# Shaping a Helical Binder to a Mixed Greasy and Acidic Surface on EutM

The target is EutM, a putative ethanolamine utilization protein from bacteria, whose family forms the shells of bacterial microcompartments. The chemical problem lay in the variety of its surface. One helix offered nonpolar side chains, Phe20, Leu23, Val24 and Ala27, with Asp28 close by. Neighboring strands added Val38, Val39 and the broad ring of Trp41, but also the acids Asp37 and Glu40. A binder therefore had to bury greasy surface while placing its polar groups with care.

Target sequence: MKENKMAIKNAIGILETKGFAPLVLGADTAVKAANVDVVEWRQVGSGYVSFVIEGDVAAVRAAIDAATDAASRIGEVISQLVIPRPVDELDESFNRKSK

The starting binder was an 85-residue helical miniprotein. Its second helix supplied most of the modelled interface, including Phe43, Ile44, Asp46 and Met47, and its third helix added Glu76, Leu79, Ile80 and Ile83.

Starting binder sequence: DDRKKLKKELIKTLKDLQKKAKELQKKYEKKDDPDDDDKDKFFIIDMAQQFAKDELNEVKKNDKLDYETLKDIFDEIELILKILQ

In silico complex, binder last:
Amino acid sequence: MKENKMAIKNAIGILETKGFAPLVLGADTAVKAANVDVVEWRQVGSGYVSFVIEGDVAAVRAAIDAATDAASRIGEVISQLVIPRPVDELDESFNRKSK
Amino acid sequence: DDRKKLKKELIKTLKDLQKKAKELQKKYEKKDDPDDDDKDKFFIIDMAQQFAKDELNEVKKNDKLDYETLKDIFDEIELILKILQ
Repeated sequence: MKENKMAIKNAIGILETKGFAPLVLGADTAVKAANVDVVEWRQVGSGYVSFVIEGDVAAVRAAIDAATDAASRIGEVISQLVIPRPVDELDESFNRKSK
Repeated sequence: DDRKKLKKELIKTLKDLQKKAKELQKKYEKKDDPDDDDKDKFFIIDMAQQFAKDELNEVKKNDKLDYETLKDIFDEIELILKILQ
């Protein structure tokens, strides 16, 4: 029985920096270091900025580690986070019609 | 003074970054079949363009930025330009 699932089974990586240059360097480093994609970036406020990457858990961890190392050399890394399977436990809520 | 000279150079460099980001966006838009690397570059270019826009406005309107702050911004721009090349 096939179910039509839109759930993302990829891991998510998030890096937050103070300032754009560390973030840009981090994002560039991340996508060159592993098979990951940048899927979002945003300004958080007060000069804090973040990006989100997606890919296999090993790729995301490698990319975030490389990005953190690169970004920290030129600026301040505020946080980093790897979420191995952020949507597997939410799969039925995404695939269900709800009121 | 040195602060005012740095501010003028910073404004010029921010305009150069903005121009570079626009040129890169045009190259992406002219490409008939962008791949996954092109899409990643588009996000990085979008980050750089938003930075250049925001910082240019801030530097032009805020005459209280001290030399160290202007120098930090200048160094940041030069690094971003290197990444975008």

All structures and outcomes here were computed by a prediction model, not measured, and real binding may differ. Each mutant was compared with the template, meaning the best design so far.

## 1. Glutamate 76 to threonine

Glu76, on the binder's third helix, hydrogen-bonded to the backbone of the target's Phe20 and Ala21 and rested against Ala21. It was the substitution of glutamate 76 to threonine whose consequences for binding were predicted here: binding improved. The mutant became the template.

Thr76 lay against Phe20 and Ala21 without the earlier hydrogen bonds. Nearby, binder Leu79 exchanged target Ile74 for Leu25, while Ile44 and Ile80 each lost a contact with an alanine. The contact changes alone do not explain the gain; a smaller, uncharged side chain may simply have suited these nonpolar neighbors better.

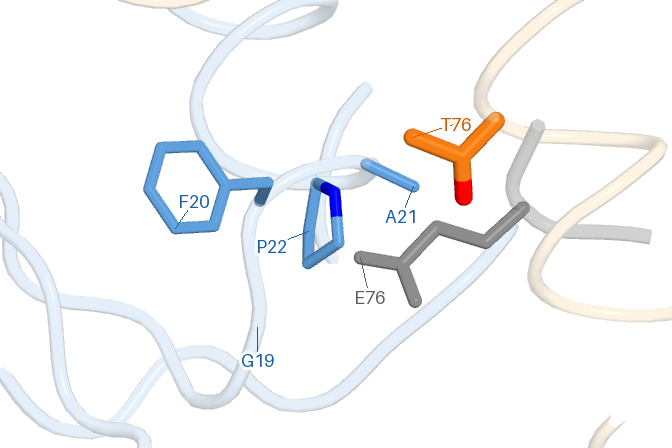
Close-up of glutamate 76 to threonine, with the old side chain in gray, the new one in orange and the target's Gly19, Phe20, Ala21 and Pro22 in blue. Only one of the repeated predictions is pictured each time, with dashes for its possible hydrogen bonds; the discussion ignores those that don't recur across predictions.

## 2. Methionine 47 to lysine

Met47 sat in the middle of the binder's second helix, buried against the target's Phe20, Leu23, Val24 and Trp41. As long as methionine 47 to lysine was included, the binder was predicted to underperform the template by a wide margin. The template stayed as it was.

The model could not place the mutant reliably on the target, so no new contacts could be read. The probable reason is polarity: lysine is also long, but its positive charge is poorly suited to a nonpolar pocket.

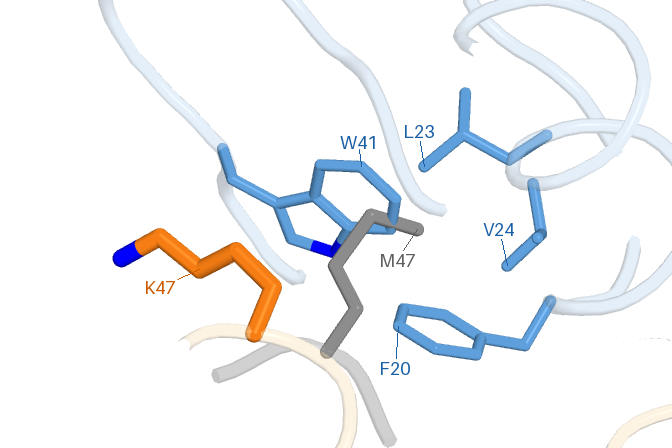
Close-up of methionine 47 to lysine beside the target's Phe20, Leu23, Val24 and Trp41.

## 3. Phenylalanine 51 to methionine, with aspartate 54 to asparagine

Both residues lay further along the second helix. Phe51 packed against the target's Phe20, and Asp54 hydrogen-bonded to the target's Gln43. Where phenylalanine 51 to methionine and aspartate 54 to asparagine were made together, the binder's predicted affinity slipped badly. The template was kept.

No dependable placement emerged for either new side chain. The two substitutions were not separated, and the modest contacts of the old residues do not explain so large a predicted loss.

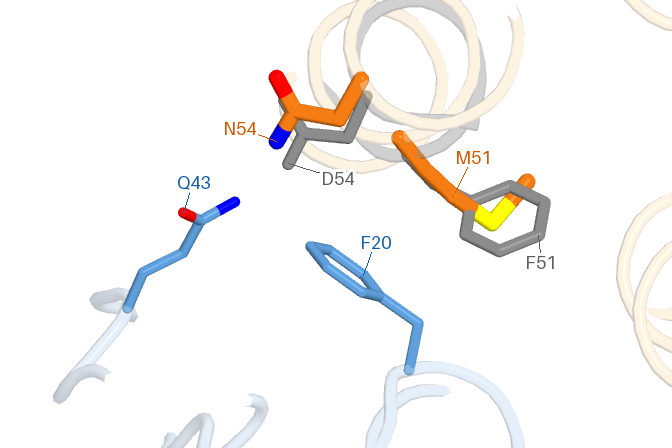
Close-up of phenylalanine 51 to methionine and aspartate 54 to asparagine, laid onto the earlier design's pose, with the target's Phe20 and Gln43.

## 4. Aspartate 40 to asparagine

Asp40, near the start of the second helix, packed against the target's Val31 and stood close to Asp37, an acid facing an acid. Under aspartate 40 to asparagine, predicted binding to the target was better, and this mutant became the new template.

Asn40 kept the contact with Val31 and hydrogen-bonded to the backbone of Val38. Asparagine is nearly the same size as aspartate but carries no charge, so the likely benefit was relief of the repulsion from Asp37.

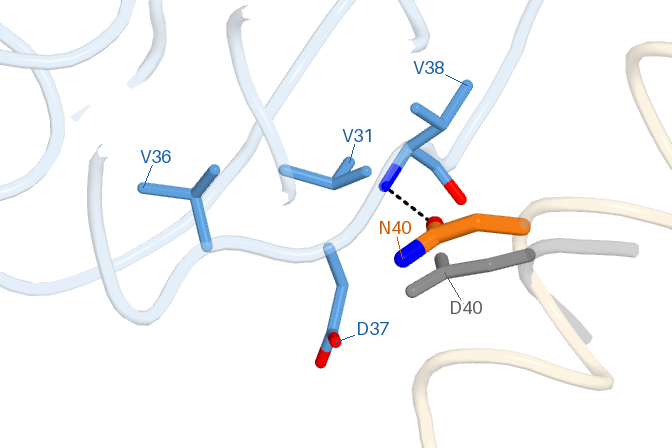
Close-up of aspartate 40 to asparagine near the target's Val31, Val36, Asp37 and Val38.

## 5. Methionine 47 to lysine, on the new template

The substitution from trial 2 was repeated in a binder that now carried Asn40. Met47 still packed against the target's Phe20, Leu23, Val24 and Trp41. With the template as the baseline, methionine 47 to lysine was predicted to lower affinity for the target severely. The template did not change.

Again the mutant had no trustworthy docked arrangement. Neutralizing position 40 had not made lysine acceptable at 47, which fits the idea that the difficulty was local: a charge among greasy side chains.

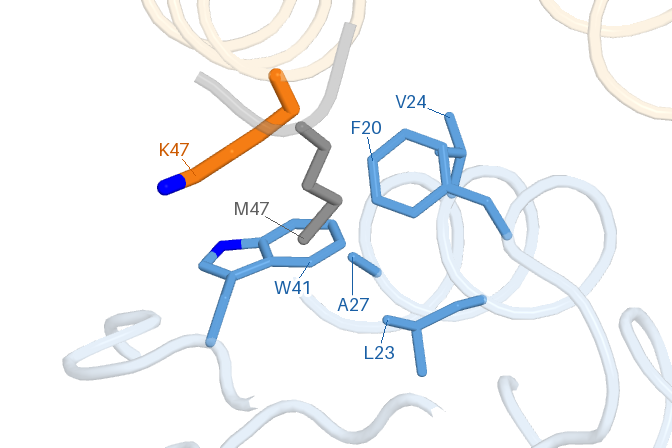
Close-up of methionine 47 to lysine on the Asn40 template, with the target's Phe20, Leu23, Val24, Ala27 and Trp41.

## 6. Aspartate 46 to threonine

Asp46, next to Met47, both hydrogen-bonded to the target's Trp41 and packed against it. Aspartate 46 to threonine, when compared with the template, produced far looser predicted binding, and the template was retained.

The model gave no settled position for Thr46. Threonine can form hydrogen bonds, but it lacks aspartate's negative charge, and losing that acidic group beside Trp41 is the likely cause.

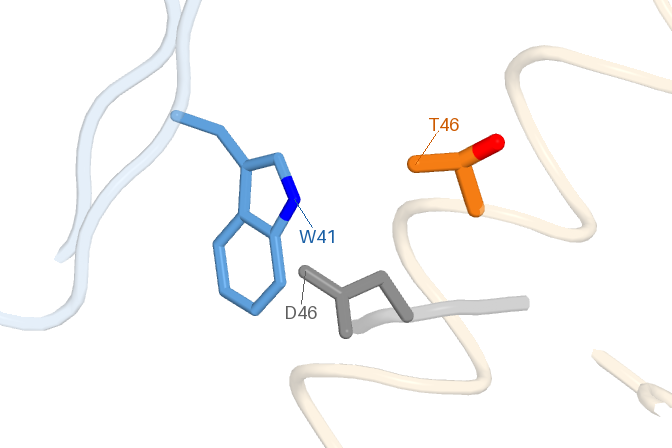
Close-up of aspartate 46 to threonine beside the target's Trp41.

## 7. Phenylalanine 51 to glycine, with aspartate 75 to leucine

Phe51 packed against the target's Phe20, while Asp75, on the third helix, had no steady contact with the target. It was the pair phenylalanine 51 to glycine and aspartate 75 to leucine whose consequences for binding were predicted here: binding improved. Both substitutions were carried into the new template.

Gly51 made only a marginal contact with Phe20, and Leu75 made none that was steady. Elsewhere, binder Asp36 now packed on Asp37, Asn40 gained a hydrogen bond to the backbone of Val36, and Ile44 reached Ala27, while Leu79 lost Ala21 and Leu25. The gain may reflect these small shifts, but it cannot be assigned to either substitution.

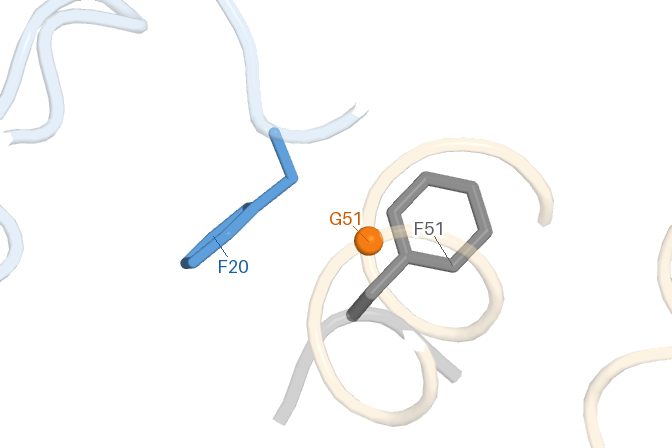
Close-up of phenylalanine 51 to glycine near the target's Phe20.

## 8. Aspartate 36 to serine, with aspartate 54 to glutamate

Asp36, at the beginning of the second helix, packed against the target's Asp37 despite their like charges. Asp54 packed on Phe20 and hydrogen-bonded to Gln43. As long as aspartate 36 to serine and aspartate 54 to glutamate were included, the binder was predicted to track the template closely. The template was left unchanged.

Ser36 hydrogen-bonded to Asp37, replacing a like-charge pairing with a polar one. Glu54 kept the bond to Gln43 but lost the packing on Phe20. These changes may have offset each other, though the pair was not tested separately.

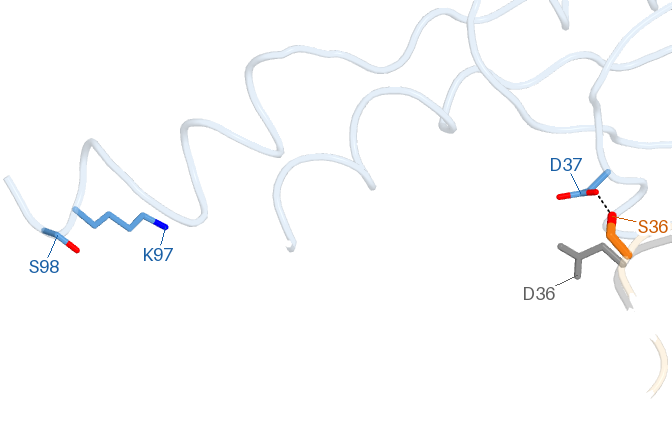
Close-up of aspartate 36 to serine, with the target's Asp37, Lys97 and Ser98.

## 9. Aspartate 46 to glutamate, with isoleucine 80 to valine

Asp46 hydrogen-bonded to the target's Trp41 and packed on it. Ile80, on the third helix, packed against Leu25 and Asp28. Where aspartate 46 to glutamate and isoleucine 80 to valine were made, the binder's predicted affinity was preserved. The template remained in place.

Glu46 kept both interactions with Trp41, and Val80 moved its packing to Phe20, Ala21 and Val24. Binder Glu55 also gained Phe20 and Thr76 gained Ile74, while Phe43 lost Glu40. Each substitution conserved the character of the side chain, acidic at 46 and nonpolar at 80, which probably explains the small effect.

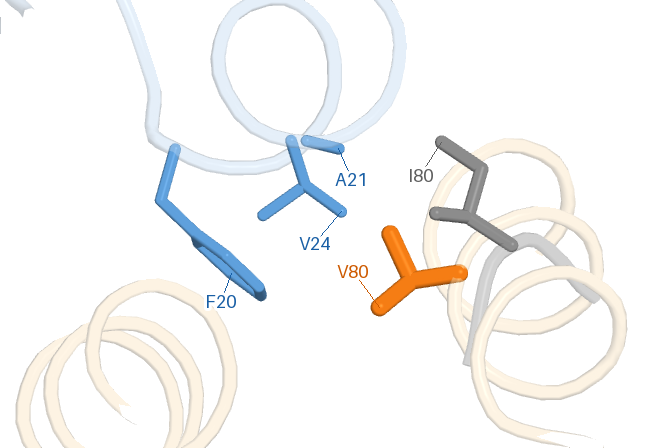
Close-up of isoleucine 80 to valine, with the old binder laid onto the new pose, near the target's Phe20, Ala21 and Val24.

## 10. Isoleucine 44 to valine

Ile44, on the second helix, packed against the target's Ala27 and Asp28. Under isoleucine 44 to valine, predicted binding to the target was worse, so the template stood.

Val44 touched the same two residues. Binder Glu55 gained a contact with Phe20, and Asp36 lost its packing on Asp37. Valine is slightly smaller, so it probably filled the space beside Ala27 less completely.

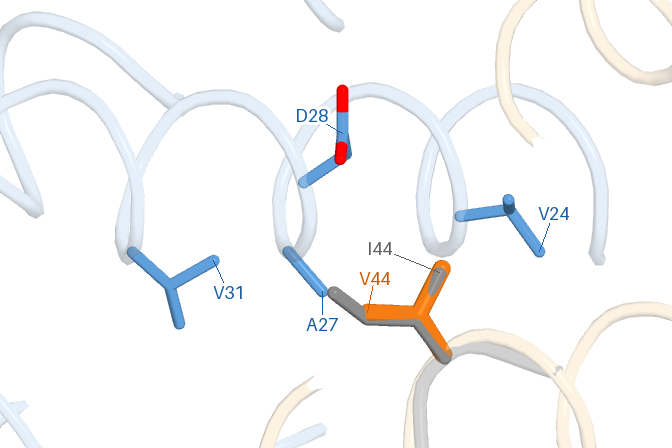
Close-up of isoleucine 44 to valine among the target's Val24, Ala27, Asp28 and Val31.

## 11. Aspartate 46 to phenylalanine

Asp46 was again holding the target's Trp41 by a hydrogen bond and by packing. With the template as the baseline, aspartate 46 to phenylalanine was predicted to lower affinity for the target drastically. The template was not replaced.

The mutant's interface could not be modelled with confidence. An aromatic ring might seem a natural partner for tryptophan, but phenylalanine has no acidic group. Glutamate, which has one, had been tolerated here alongside a second change, whereas threonine had not.

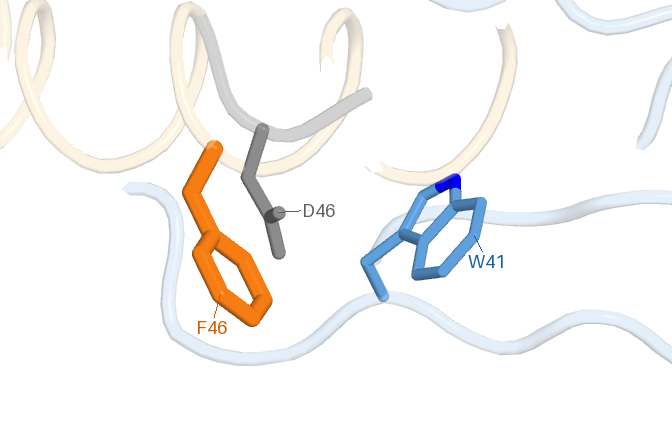
Close-up of aspartate 46 to phenylalanine beside the target's Trp41.

## 12. Alanine 48 to valine

Ala48, a small residue on the second helix, packed against the target's Val24. Alanine 48 to valine, when compared with the template, produced looser predicted binding, and the template was kept.

Val48 still packed on Val24, and binder residues Glu55 and Leu79 even gained contacts with Phe20 and Leu25. The contacts therefore do not account for the loss. Crowding by the larger side chain is possible.

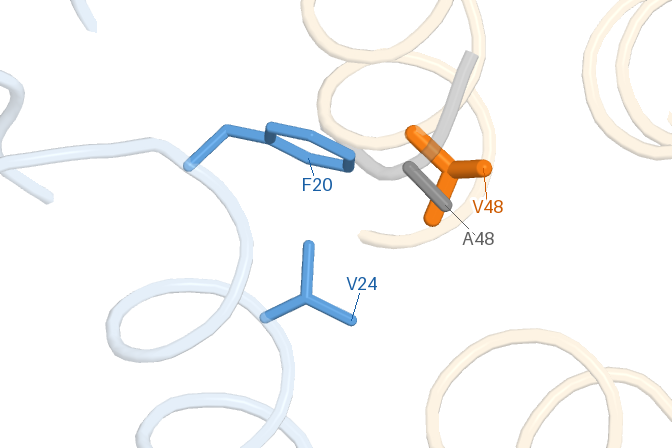
Close-up of alanine 48 to valine near the target's Phe20 and Val24.

## 13. Isoleucine 77 to phenylalanine

Ile77, on the third helix, packed against the target's Ala21 and Val24. It was isoleucine 77 to phenylalanine whose consequences for binding were predicted here: binding held. With nothing gained, the template was unchanged.

Phe77 kept Ala21 but lost Val24. Both side chains are large and nonpolar, which may be what this position chiefly required.

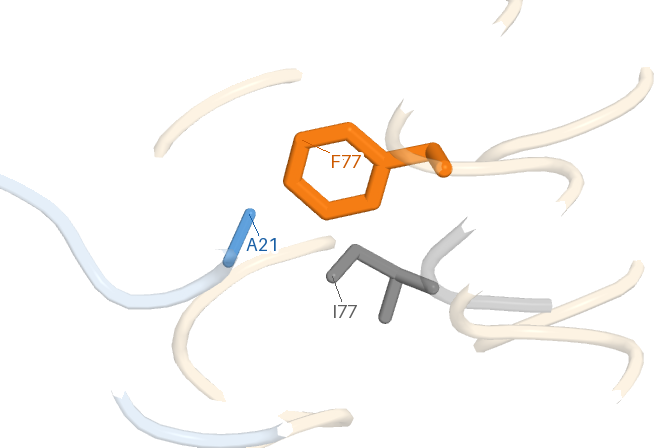
Close-up of isoleucine 77 to phenylalanine, with the old binder laid onto the new pose, beside the target's Ala21.

## 14. Aspartate 36 to glutamate, with isoleucine 77 to proline

Asp36 packed on the target's Asp37 with like charges close together, and Ile77 packed on Ala21 and Val24. As long as aspartate 36 to glutamate and isoleucine 77 to proline were included, the binder was predicted to underperform the template. The template carried on unaltered.

Glu36 reproduced the old contacts, like charges included. Pro77 had no steady contact with the target, and binder Asp54 lost its hydrogen bond to Gln43. The missing nonpolar packing at 77 may have contributed, but the two substitutions were not separated.

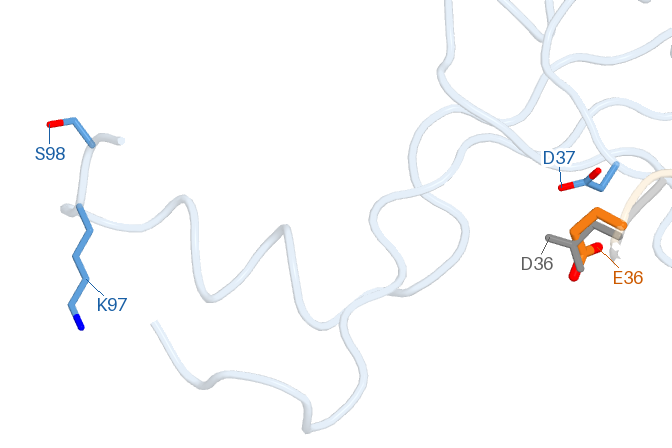
Close-up of aspartate 36 to glutamate, with the target's Asp37, Lys97 and Ser98.

## 15. Isoleucine 80 to lysine

Ile80 packed against the target's Leu25 and Asp28. Where isoleucine 80 to lysine was made, the binder's predicted affinity fell steeply, and the template was retained.

No reliable arrangement was found for Lys80. A nearby acid such as Asp28 might have seemed welcoming to a positive charge, yet the nonpolar surroundings probably mattered more.

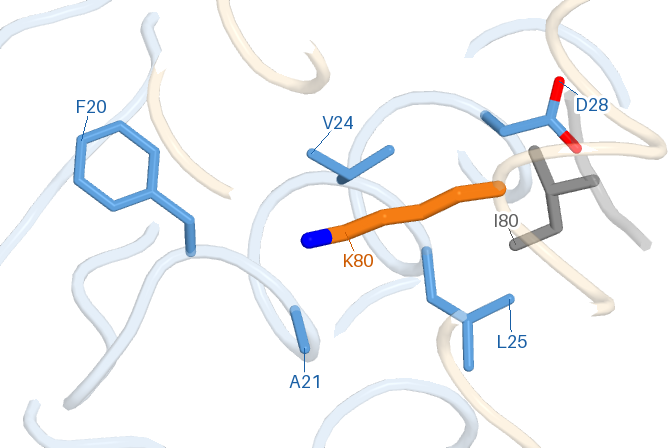
Close-up of isoleucine 80 to lysine near the target's Phe20, Ala21, Val24, Leu25 and Asp28.

## 16. Methionine 47 to phenylalanine, with glutamine 50 to phenylalanine

Met47 packed on the target's Phe20, Leu23, Ala27 and Trp41, and Gln50, one turn along the helix, packed on Phe20 and Trp41. Under methionine 47 to phenylalanine and glutamine 50 to phenylalanine, predicted binding was far worse. The template was kept.

The model lost a dependable interface. Two rigid rings may have been too bulky for the space, but which substitution did the harm is unknown.

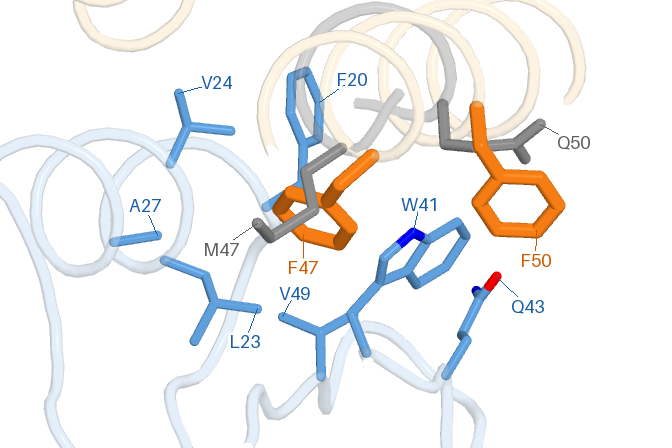
Close-up of methionine 47 and glutamine 50 to phenylalanine, with the target's Phe20, Leu23, Val24, Ala27, Trp41, Gln43 and Val49.

## 17. Aspartate 54 to tyrosine, with isoleucine 83 to methionine

Asp54 packed on the target's Phe20 and hydrogen-bonded to Gln43. Ile83, near the end of the third helix, only grazed Lys32. With the template as the baseline, aspartate 54 to tyrosine and isoleucine 83 to methionine were predicted to raise affinity for the target. The double mutant became the template.

Tyr54 packed on Phe20 and Gly47 and hydrogen-bonded to the backbone of Gly47, giving up Gln43. Met83 touched Lys32 as slightly as before. The visible new contacts all came from the larger, aromatic Tyr54, but the pair was not tested apart.

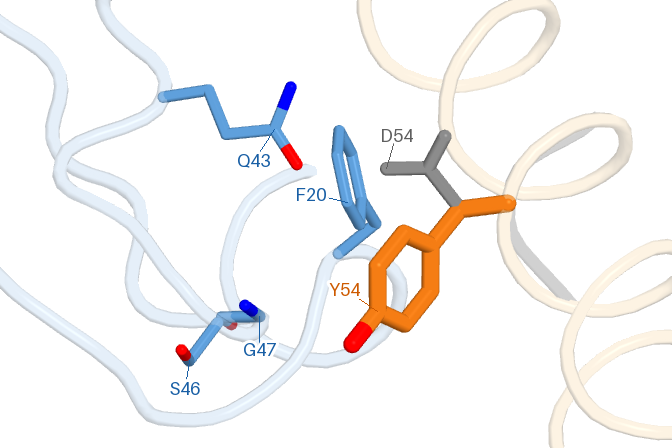
Close-up of aspartate 54 to tyrosine, with the target's Phe20, Gln43, Ser46 and Gly47.

## 18. Methionine 47 to lysine, with Tyr54 in place

The same substitution was made on the latest template, where Met47 packed on the target's Leu23, Val24, Ala27, Trp41 and Phe51. Methionine 47 to lysine, when compared with the template, produced much looser predicted binding. The template was unchanged.

As on the two earlier templates, the mutant could not be docked with confidence. A charged group among five nonpolar neighbors remains the simplest explanation.

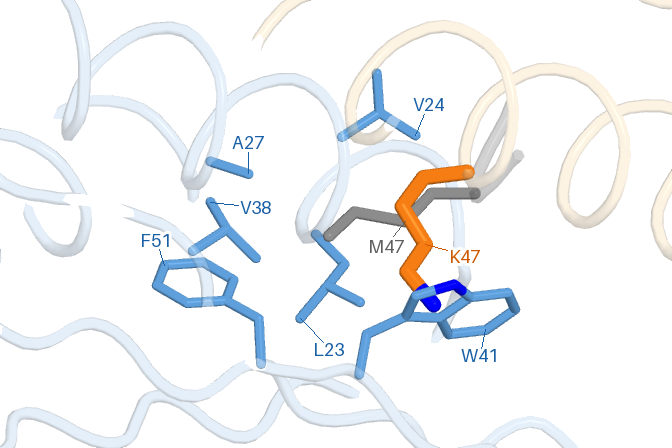
Close-up of methionine 47 to lysine, laid onto the earlier design's pose, with the target's Leu23, Val24, Ala27, Val38, Trp41 and Phe51.

## The resulting design

The overall best was the mutant from trial 17, predicted to bind far better than the starting binder. It carried Asn40, Gly51, Tyr54, Leu75, Thr76 and Met83.

Final binder sequence: DDRKKLKKELIKTLKDLQKKAKELQKKYEKKDDPDDDDKNKFFIIDMAQQGAKYELNEVKKNDKLDYETLKDIFLTIELILKMLQ

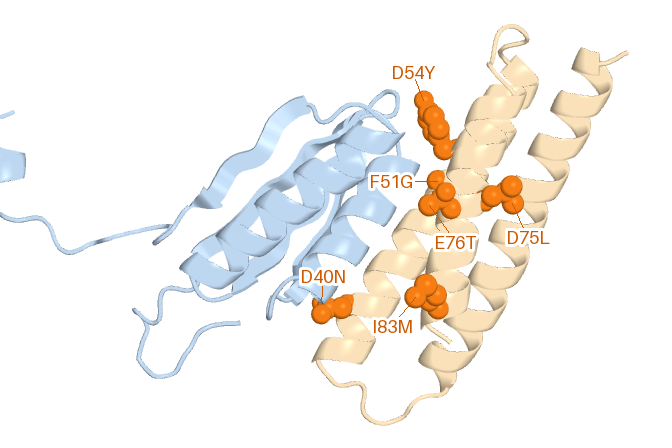
The whole final complex, with the target in pale blue, the binder in pale orange and the side chains that differ from the start as orange spheres.

## What this target wants from a binder

The predictions favor a nonpolar core on the second helix. Position 47 carried the most extensive packing and favored methionine; lysine failed there on three templates, and phenylalanine failed in company with a change at 50. Position 44 favored isoleucine over valine, and 48 favored small alanine. Phe43 packed on Val38, Val39, Glu40 and Trp41 in the final model, but was never varied.

Polar groups needed exact placement. Position 46 favored an acid facing Trp41: aspartate served well, glutamate was tolerated in a double mutant, and threonine and phenylalanine were heavily penalized. Position 40, near Asp37, favored neutral asparagine, which in the final model also hydrogen-bonded to the backbone of Val36 and Val38. Position 36 seemed more permissive, though it was only varied in pairs.

On the third helix, the predictions favored nonpolar side chains at 77 and 80 and threonine over glutamate at 76. Lysine at 80 is best avoided, and proline at 77 is suspect. Tyrosine at 54 looks promising for reaching Gly47, and glycine at 51 was acceptable in a successful pair, but neither was credited alone. Above all, the predictions advise against placing a positive charge in the greasy core or removing the acid opposite Trp41.